The target is the PqqD family protein of the HPr-rel-A system from Neptunomonas qingdaonensis.

Target sequence: MCLINMVDDSSSVFYSSVINMSTALVSIFDDMAVVHEPECDKVRVLSKSVVTVLDYLNRGNKAEDQMLELIGKYCLSLSVHEKNQDESKAYLQHLIEQGIIKKLHDSL

Starting nanobody (VHH) sequence: QVQLQESGGGLVQPGGSLRLSCAASGDLSSLIEMGWYRQSPGKQRELVATIYGSGIPAHVYSVKGRFTISRENAKNAWYLQMNSLKPEDTGVYYCHALFLSGGESWGQGTQVTVSS

Predicted starting complex, target first:
């Protein structure tokens, strides 16, 4: 199942990968990664750094501060934490809009 | 401080096989990606294959079907099985580790030569 419907809840916000990295097939072509999800027959072309982030999310959902730090380090090569969080937030929103990362509300 | 040591390189005829080994020592608790790069004569170092933290391998197109990356967590080791070797596979092969901090570790390299 490639899609998970989540009920909007006001408690806590976490982030997860839309791609099930445990079953994904990944091939590298130049500096890009071709990610195939066989269960839903989707293919995406992503940068290698995004795949690294998605794989880390596969180990457990992450809070926003963890996501911003990860994106800053691996996707944006940022060195200054607070000034650069606006770029990391914009990039995180971009990944959400691309349907690659999803926002979760706290649920049992 | 993490240290990486390659072994298994050598001279082999076209069509032959080699198995590269990488032994890692030190604190690996923040390891997020591990793999192999190679540098052919006159070219830049390039990715050959990697394993993500979830255990998923990725290979570059030119070696897909011929090379297989694997890891043995109990020994803190990962391997590159290279089959159907071609002269263009000649180069120095480097073991590589990427950490959550953004830090990287590299081995010193092992020579692979594919020649008649």
């Amino acid at each position: 199942m490639c899609l998970i419907n989540m009920v909007d809840d006001s408690s806590s916000v976490f982030y997860s990968s839309v791609i099930n990295m445990s079953t994904a097939l990944v091939s590298i072509f130049d500096d890009m990664a071709v990610v195939h999800e066989p269960e839903c027959d989707k293919v995406r072309v992503l940068s290698k750094s995004v795949v690294t982030v998605l794989d880390y999310l596969n180990r457990g959902n992450k809070a926003e501060d963890q996501m911003l730090e990860l994106i800053g380090k691996y996707c944006l090569s940022l060195s200054v934490h607070e000034k650069n969080q606006d770029e990391s937030k914009a990039y995180l929103q971009h990944l959400i809009e691309q349907g690659i990362i999803k926002k979760l509300h706290d649920s049992l | 401080q993490v240290q990486l040591q390659e072994s298994g390189g050598g001279l082999v005829q076209p069509g032959g096989s080699l198995r590269l080994s990488c032994a890692a020592s030190g604190d690996l608790s923040s390891l997020i990606e591990m793999g192999w790069y190679r540098q052919s004569p006159g070219k830049q170092r390039e990715l050959v294959a990697t394993i993500y933290g979830s255990g998923i391998p990725a290979h570059v197109y030119s070696v897909k079907g011929r090379f297989t990356i694997s890891r043995e967590n109990a020994k803190n080791a990962w391997y590159l099985q290279m089959n159907s070797l071609k002269p263009e596979d000649t180069g120095v092969y480097y073991c590589h580790a990427l950490f959550l901090s953004g830090g990287e570790s590299w081995g010193q390299g092992t020579q692979v030569t594919v020649s008649s």

Every structure here is computed rather than measured, as is every verdict on whether a mutation helps, harms or preserves binding.

## Mutant 1: I56V

The nanobody mutation I56V, in CDR2 (numbering runs sequentially along each chain), raises predicted affinity. The original isoleucine lies against the target's M21, S22 and V26, while valine keeps only the contact with S22. Valine is similarly branched and hydrophobic but one carbon shorter, so it may fit more easily, though the contacts alone do not explain the gain. This mutant becomes the template, the best design so far, on which further mutations are made.

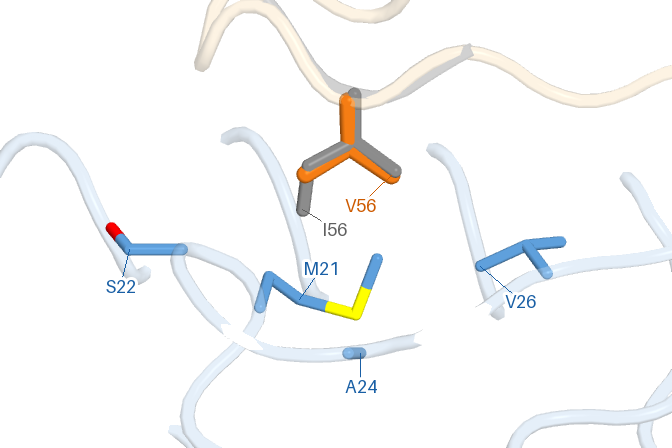
I56V, with the old side chain in gray, the new one in orange, and target residues M21, S22, A24 and V26 in blue. Throughout, dashed lines are the polar contacts of just the one model drawn; some don't hold up in repeat predictions, and the text doesn't count them.

## Mutant 2: G53H

With G53H, also in CDR2, the modelled interaction gets much weaker. In the template, the glycine backbone hydrogen-bonds to the target's D55, but the mutant cannot be placed reliably on the target. A plausible reading is that this close approach leaves no room for a side chain. Glycine stays.

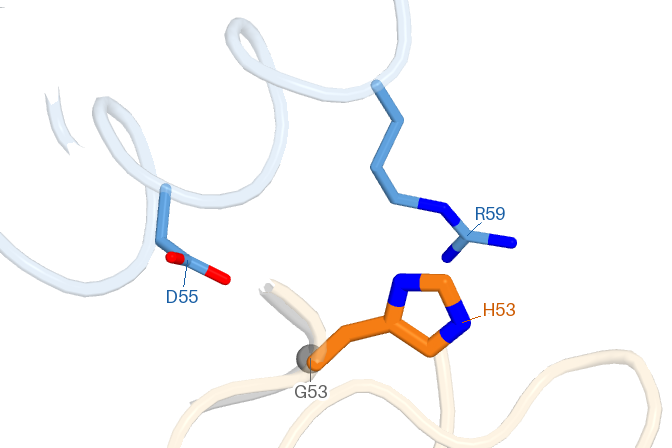
G53H beside the target's D55 and R59.

## Mutant 3: A58F and G102H

Combining A58F in CDR2 with G102H in CDR3 gives a far poorer predicted binder. Beforehand, A58 nestles against the target's V26 and I28, and the G102 backbone bonds to target Y74. Afterward, no dependable binding arrangement emerges. Both mutations put a ring where there was little or no side chain, so either could cause crowding. Neither is kept.

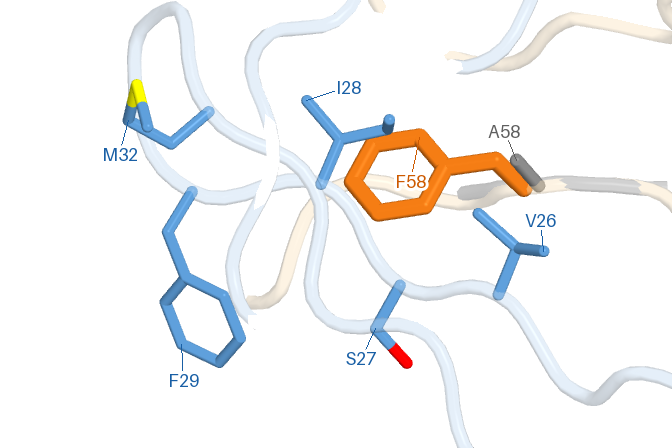
A58F, superimposed on the template's pose, near target residues V26, S27, I28, F29 and M32.

## Mutant 4: S54D and L100F

Predicted affinity falls sharply with S54D in CDR2 and L100F in CDR3. The template's S54 hydrogen-bonds to target D55 through both backbone and side chain, while L100 touches target Y56 and makes a backbone bond to target Y74. The mutant's position is uncertain. Repulsion between the new aspartate and D55 is a natural suspect, but the larger phenylalanine could also contribute. The template is unchanged.

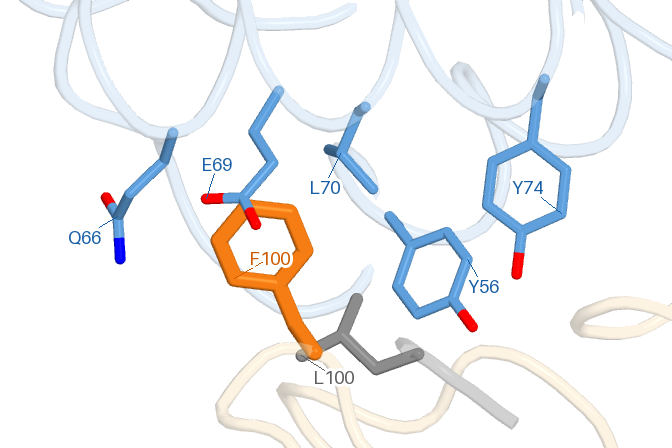
L100F with the target's Y56, Q66, E69, L70 and Y74.

## Mutant 5: H59L

H59L, in CDR2, leaves predicted affinity about where it was. Histidine and leucine both hydrogen-bond to the target's I28, backbone to backbone, and the binder's E33 picks up a contact with target T52. Main-chain pairing with a target strand depends little on the side chain, which probably explains the tolerance. With no clear gain, H59 is retained.

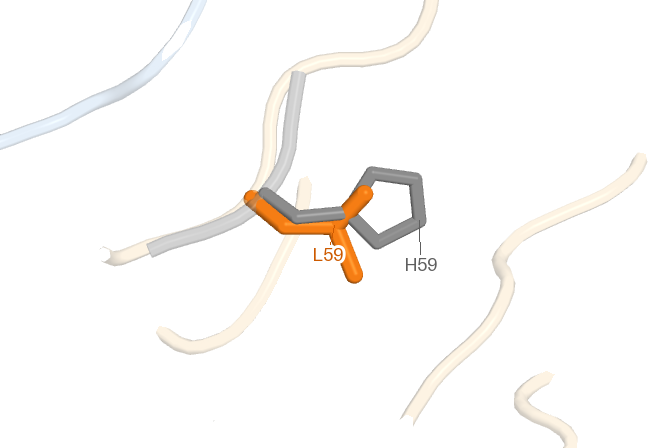
H59L, with no target residue near enough to be drawn.

## Mutant 6: E33Y and G53A

The pairing of E33Y in CDR1 with G53A is strongly disfavored by the calculation. In the template, E33 hydrogen-bonds to target T52 and the G53 backbone to target D55; the mutant yields no trustworthy complex for comparison. Tyrosine swaps a charge for a bulky ring, and alanine adds a methyl group where space may be tight. Their effects cannot be separated, and both are dropped.

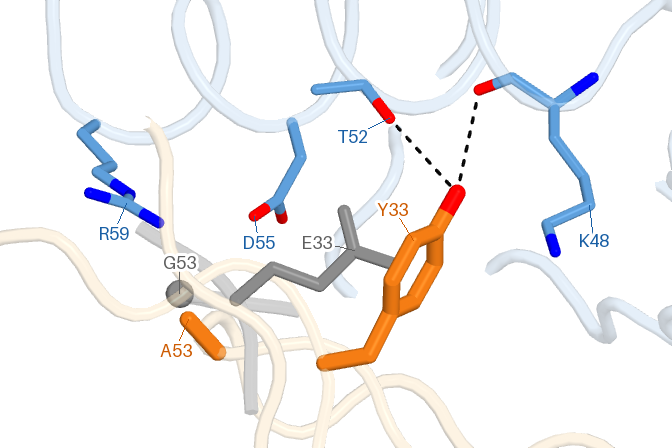
E33Y and G53A with target residues K48, T52, D55 and R59.

## Mutant 7: S101R

S101R, in CDR3, causes a large decrease in predicted affinity. The serine only grazes the target's K73 and Y74, yet with arginine the nanobody has no well-defined placement. A lightly contacting position can still be constrained: a long side chain may not fit, and a positive charge near K73 could add repulsion. The template keeps serine.

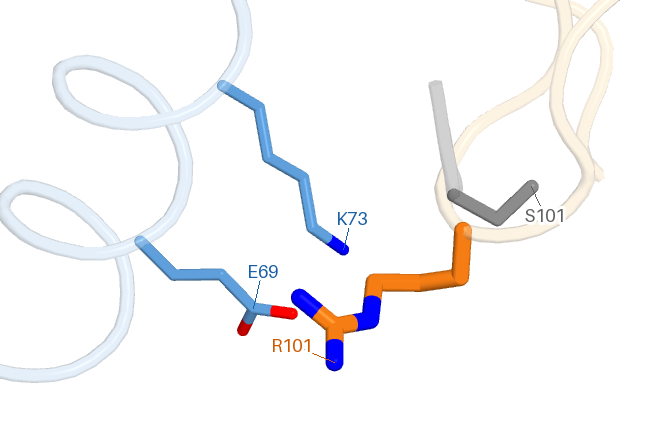
S101R, overlaid on the template's pose, near the target's E69 and K73.

## Mutant 8: H59P and S101L

Together, H59P and S101L make the modelled interaction far weaker, and the bound geometry becomes uncertain. Proline lacks an amide hydrogen and restricts the backbone, so it could disrupt the pairing with target I28 that both histidine and leucine support. However, S101L again enlarges the serine beside target K73 and Y74, so proline cannot take sole blame. Neither mutation carries forward.

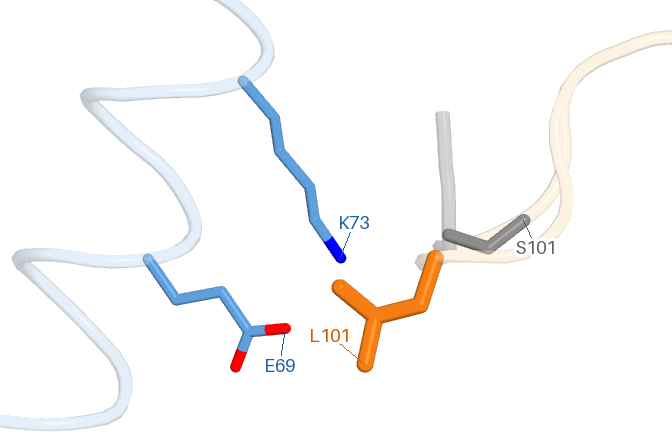
S101L, placed on the template's pose, with target residues E69 and K73.

## Mutant 9: E33S

E33S produces a much poorer predicted binder. Glutamate reaches the target's T52 with a hydrogen bond, whereas the serine mutant gives no reliable picture of the interface. Serine is shorter and uncharged, which suggests that length, negative charge or both matter here, and that polarity alone is insufficient. E33 remains.

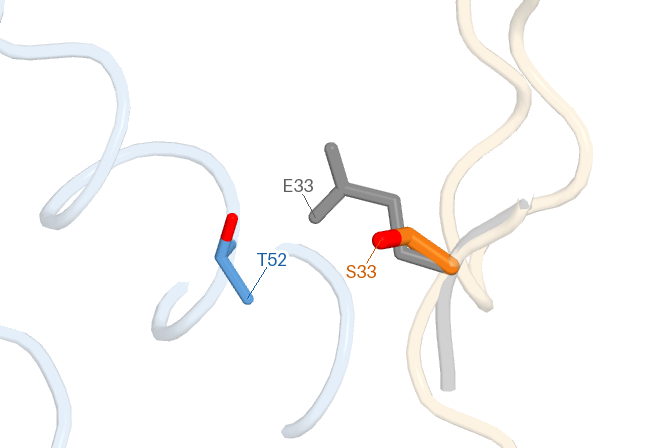
E33S, superimposed on the template's pose, next to target T52.

## Mutant 10: I32R

Predicted affinity is essentially unchanged by I32R in CDR1. Isoleucine rests against the target's Y56 and Y74, while arginine finds no consistent partner and the nanobody sits differently on the target. Those aromatic contacts may be dispensable, though the altered pose makes it hard to say whether arginine would suit the original site. The template stays as it is.

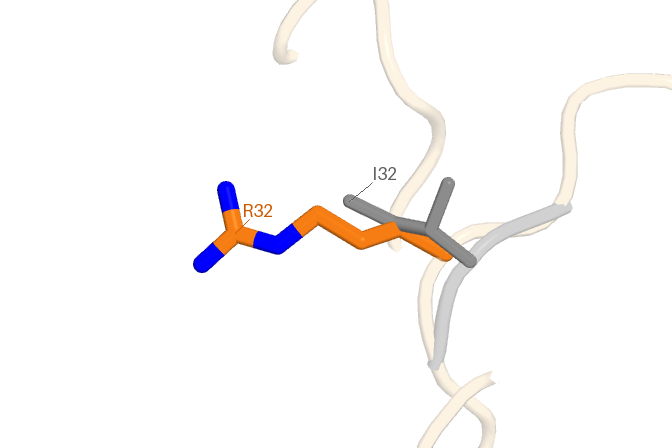
I32R, with the old binder laid onto the new pose and no target residue close enough to draw.

## Mutant 11: G53S

The calculation heavily disfavors G53S. Where glycine offers its backbone to target D55, the serine version has no convincing docked arrangement. Since a small polar side chain fails as histidine does, and alanine also appears in a disfavored pair, this position probably needs glycine's minimal size or unusual backbone freedom. G53 is kept.

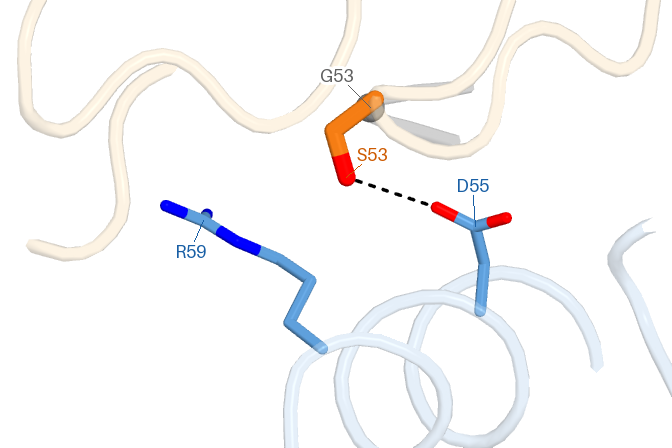
G53S near target residues D55 and R59.

## Mutant 12: A58L

With A58L, the modelled interaction is about as strong as before. Leucine touches the target's V26 and I28, just as alanine does. Elsewhere, the binder's E33 trades its hydrogen bond with target T52 for a salt bridge with target K48, and the binder's Y52 gains hydrogen bonds to T52. Meanwhile, binder I32 loses touch with target Y74, and binder L47 with target I28. These shifts appear to cancel, and the template keeps alanine.

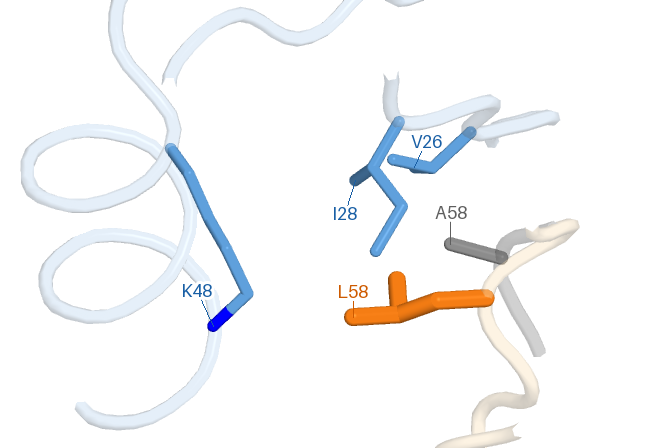
A58L among the target's V26, I28 and K48.

## Mutant 13: S54Q

Predicted affinity falls steeply with S54Q. Serine engages target D55 through its backbone and hydroxyl, but the glutamine mutant's contacts cannot be assigned with confidence. Glutamine can also form hydrogen bonds, so the likely problem is geometry, with its polar group sitting too far from the backbone. This hints that charge need not be the only difficulty with the earlier S54D. Serine stays.

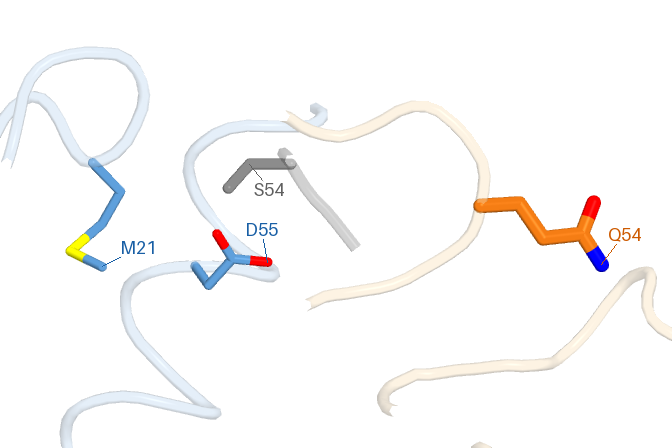
S54Q, overlaid on the template's pose, with target M21 and D55.

## Mutant 14: I32V and L100D

Combining I32V with L100D makes the modelled interaction stronger. Unlike I32, which leans on target Y56 and Y74, valine only brushes those residues and their neighbors. Position 100 gives up target Y56 and moves its backbone hydrogen bond from target Y74 to K73. The binder's S54 gains a hydrogen bond to target N58 and close contact with N58 and R59. In exchange, the binder's E33 and Y52 lose their contacts with target T52, and V56 loses target S22.

Aspartate may suit the positive charge of K73, although no salt bridge is seen and neither mutation is tested alone. The result also suggests that any need for E33 goes beyond its bond to T52. Both mutations enter the template.

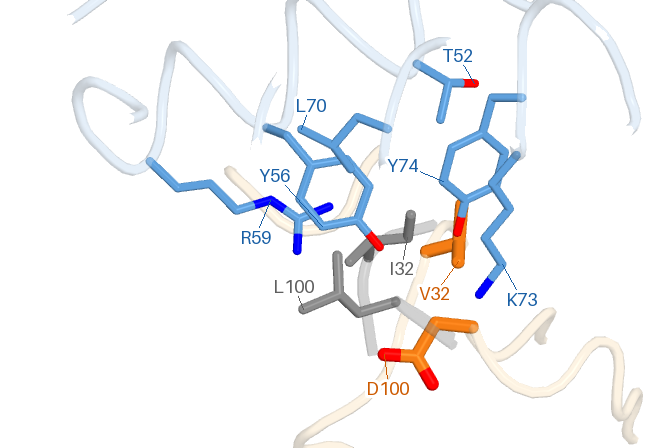
I32V and L100D with target residues T52, Y56, R59, L70, K73 and Y74.

## Mutant 15: A58W

On this template, A58W is a far poorer predicted binder. Alanine's methyl group sits against target V26 and I28, whereas tryptophan leaves the complex without a credible geometry. With leucine tolerated and phenylalanine part of a disfavored pair, the site seems to accept an aliphatic side chain but lack room for a large ring. The mutation is discarded.

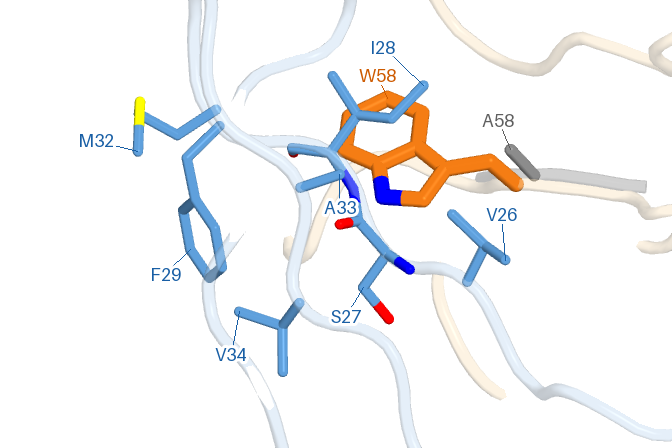
A58W, placed on the template's pose, near target residues including V26, I28, F29 and V34.

## Mutant 16: L98S

Predicted affinity increases with L98S in CDR3. Although L98 touches target Y74 in the starting design, it has no persistent target contact in the current template, and neither does serine. The contacts therefore do not explain the improvement; an effect on the loop's shape is one possibility. L98S is carried forward.

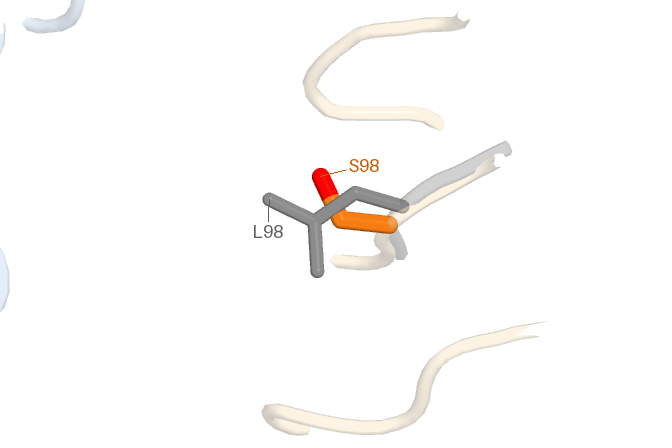
L98S, with no target residue within drawing range.

## Mutant 17: Y52I

The modelled interaction weakens greatly with Y52I in CDR2. Tyrosine lies against the target's V51 and D55, while isoleucine contacts V51 and K48. Hydrogen bonds from the binder's L31, G53 and S54 to target R59, D55 and N58, respectively, disappear. New interactions, including a salt bridge from E33 to target K48 and a bond from S54 to target R59, do not compensate. The flat ring probably helps seat the loops against the target's helix, and the template retains it.

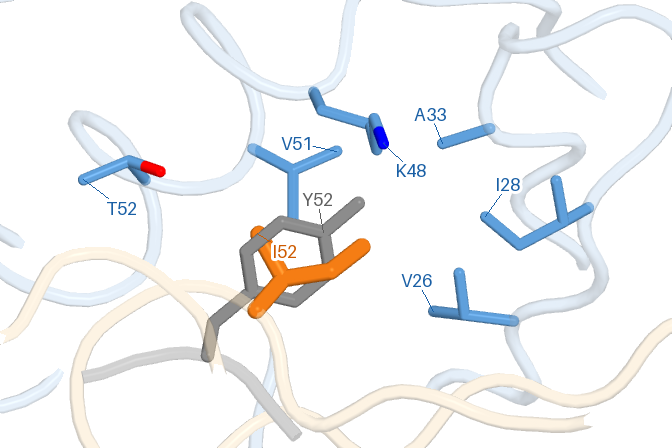
Y52I, with the old binder laid onto the new pose, near target residues including I28, K48, V51 and T52.

## Mutant 18: S30N and L31I

The CDR1 pair S30N and L31I is favored by the calculation. Position 30 has no lasting contact with the target before or after, and position 31 keeps its backbone hydrogen bond to target R59. The contacts thus reveal neither the reason for the gain nor which mutation is responsible. Both join the template.

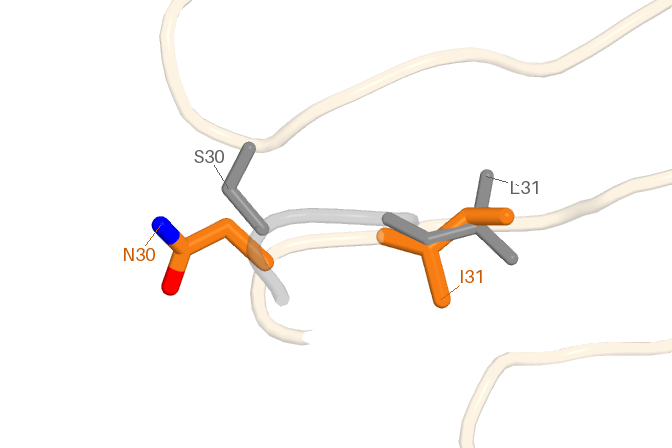
S30N and L31I, with no target residue close enough to appear.

## What this target wants from a binder

Mutant 18 is the best design overall and a far better predicted binder than the starting nanobody, with a confidently modelled interface. It carries S30N, L31I, I32V, I56V, L98S and L100D.

Final sequence: QVQLQESGGGLVQPGGSLRLSCAASGDLSNIVEMGWYRQSPGKQRELVATIYGSGVPAHVYSVKGRFTISRENAKNAWYLQMNSLKPEDTGVYYCHASFDSGGESWGQGTQVTVSS

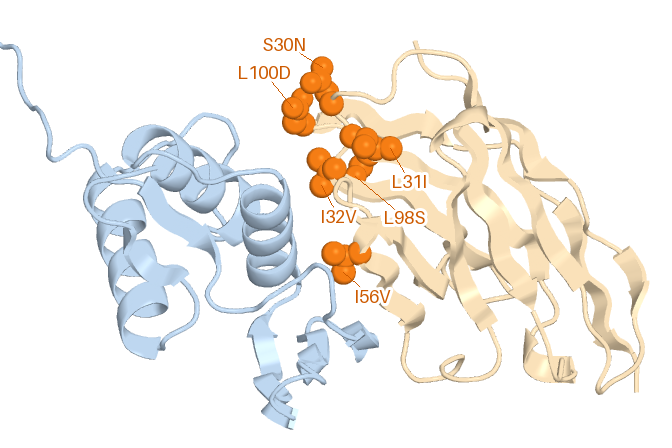
The whole final complex, with the target in pale blue, the binder in pale orange, and side chains that differ from the start as orange spheres.

The predictions favor a binder that holds CDR2 close to the target's helix around D55. That calls for tyrosine at binder position 52, against target V51 and D55; glycine at 53, with its backbone bonded to D55; and a short, polar serine at 54, bonded to target D55 and N58. The backbones of the binder's I31 and V32 engage target R59 alongside.

They also favor backbone pairing with the target's strand, from binder H59 to target V26 and I28, and from binder Y61 to I28. Hydrophobic side chains surround this pairing: the binder's L47, A58 and V60 meet target I28, Y61 meets target F29, and V56 meets target M21. Position 58 accepts alanine or leucine, and position 59 tolerates leucine. In CDR3, the favored design has serine at 98 and aspartate at 100, whose backbone bonds to target K73.

The calculations argue against giving binder position 53 a side chain, lengthening S54, replacing Y52 with isoleucine, shortening E33 to serine, or placing tryptophan at 58 or arginine at 101. Proline at 59 and a negative charge at 54 also look risky, although each is tested only alongside another mutation.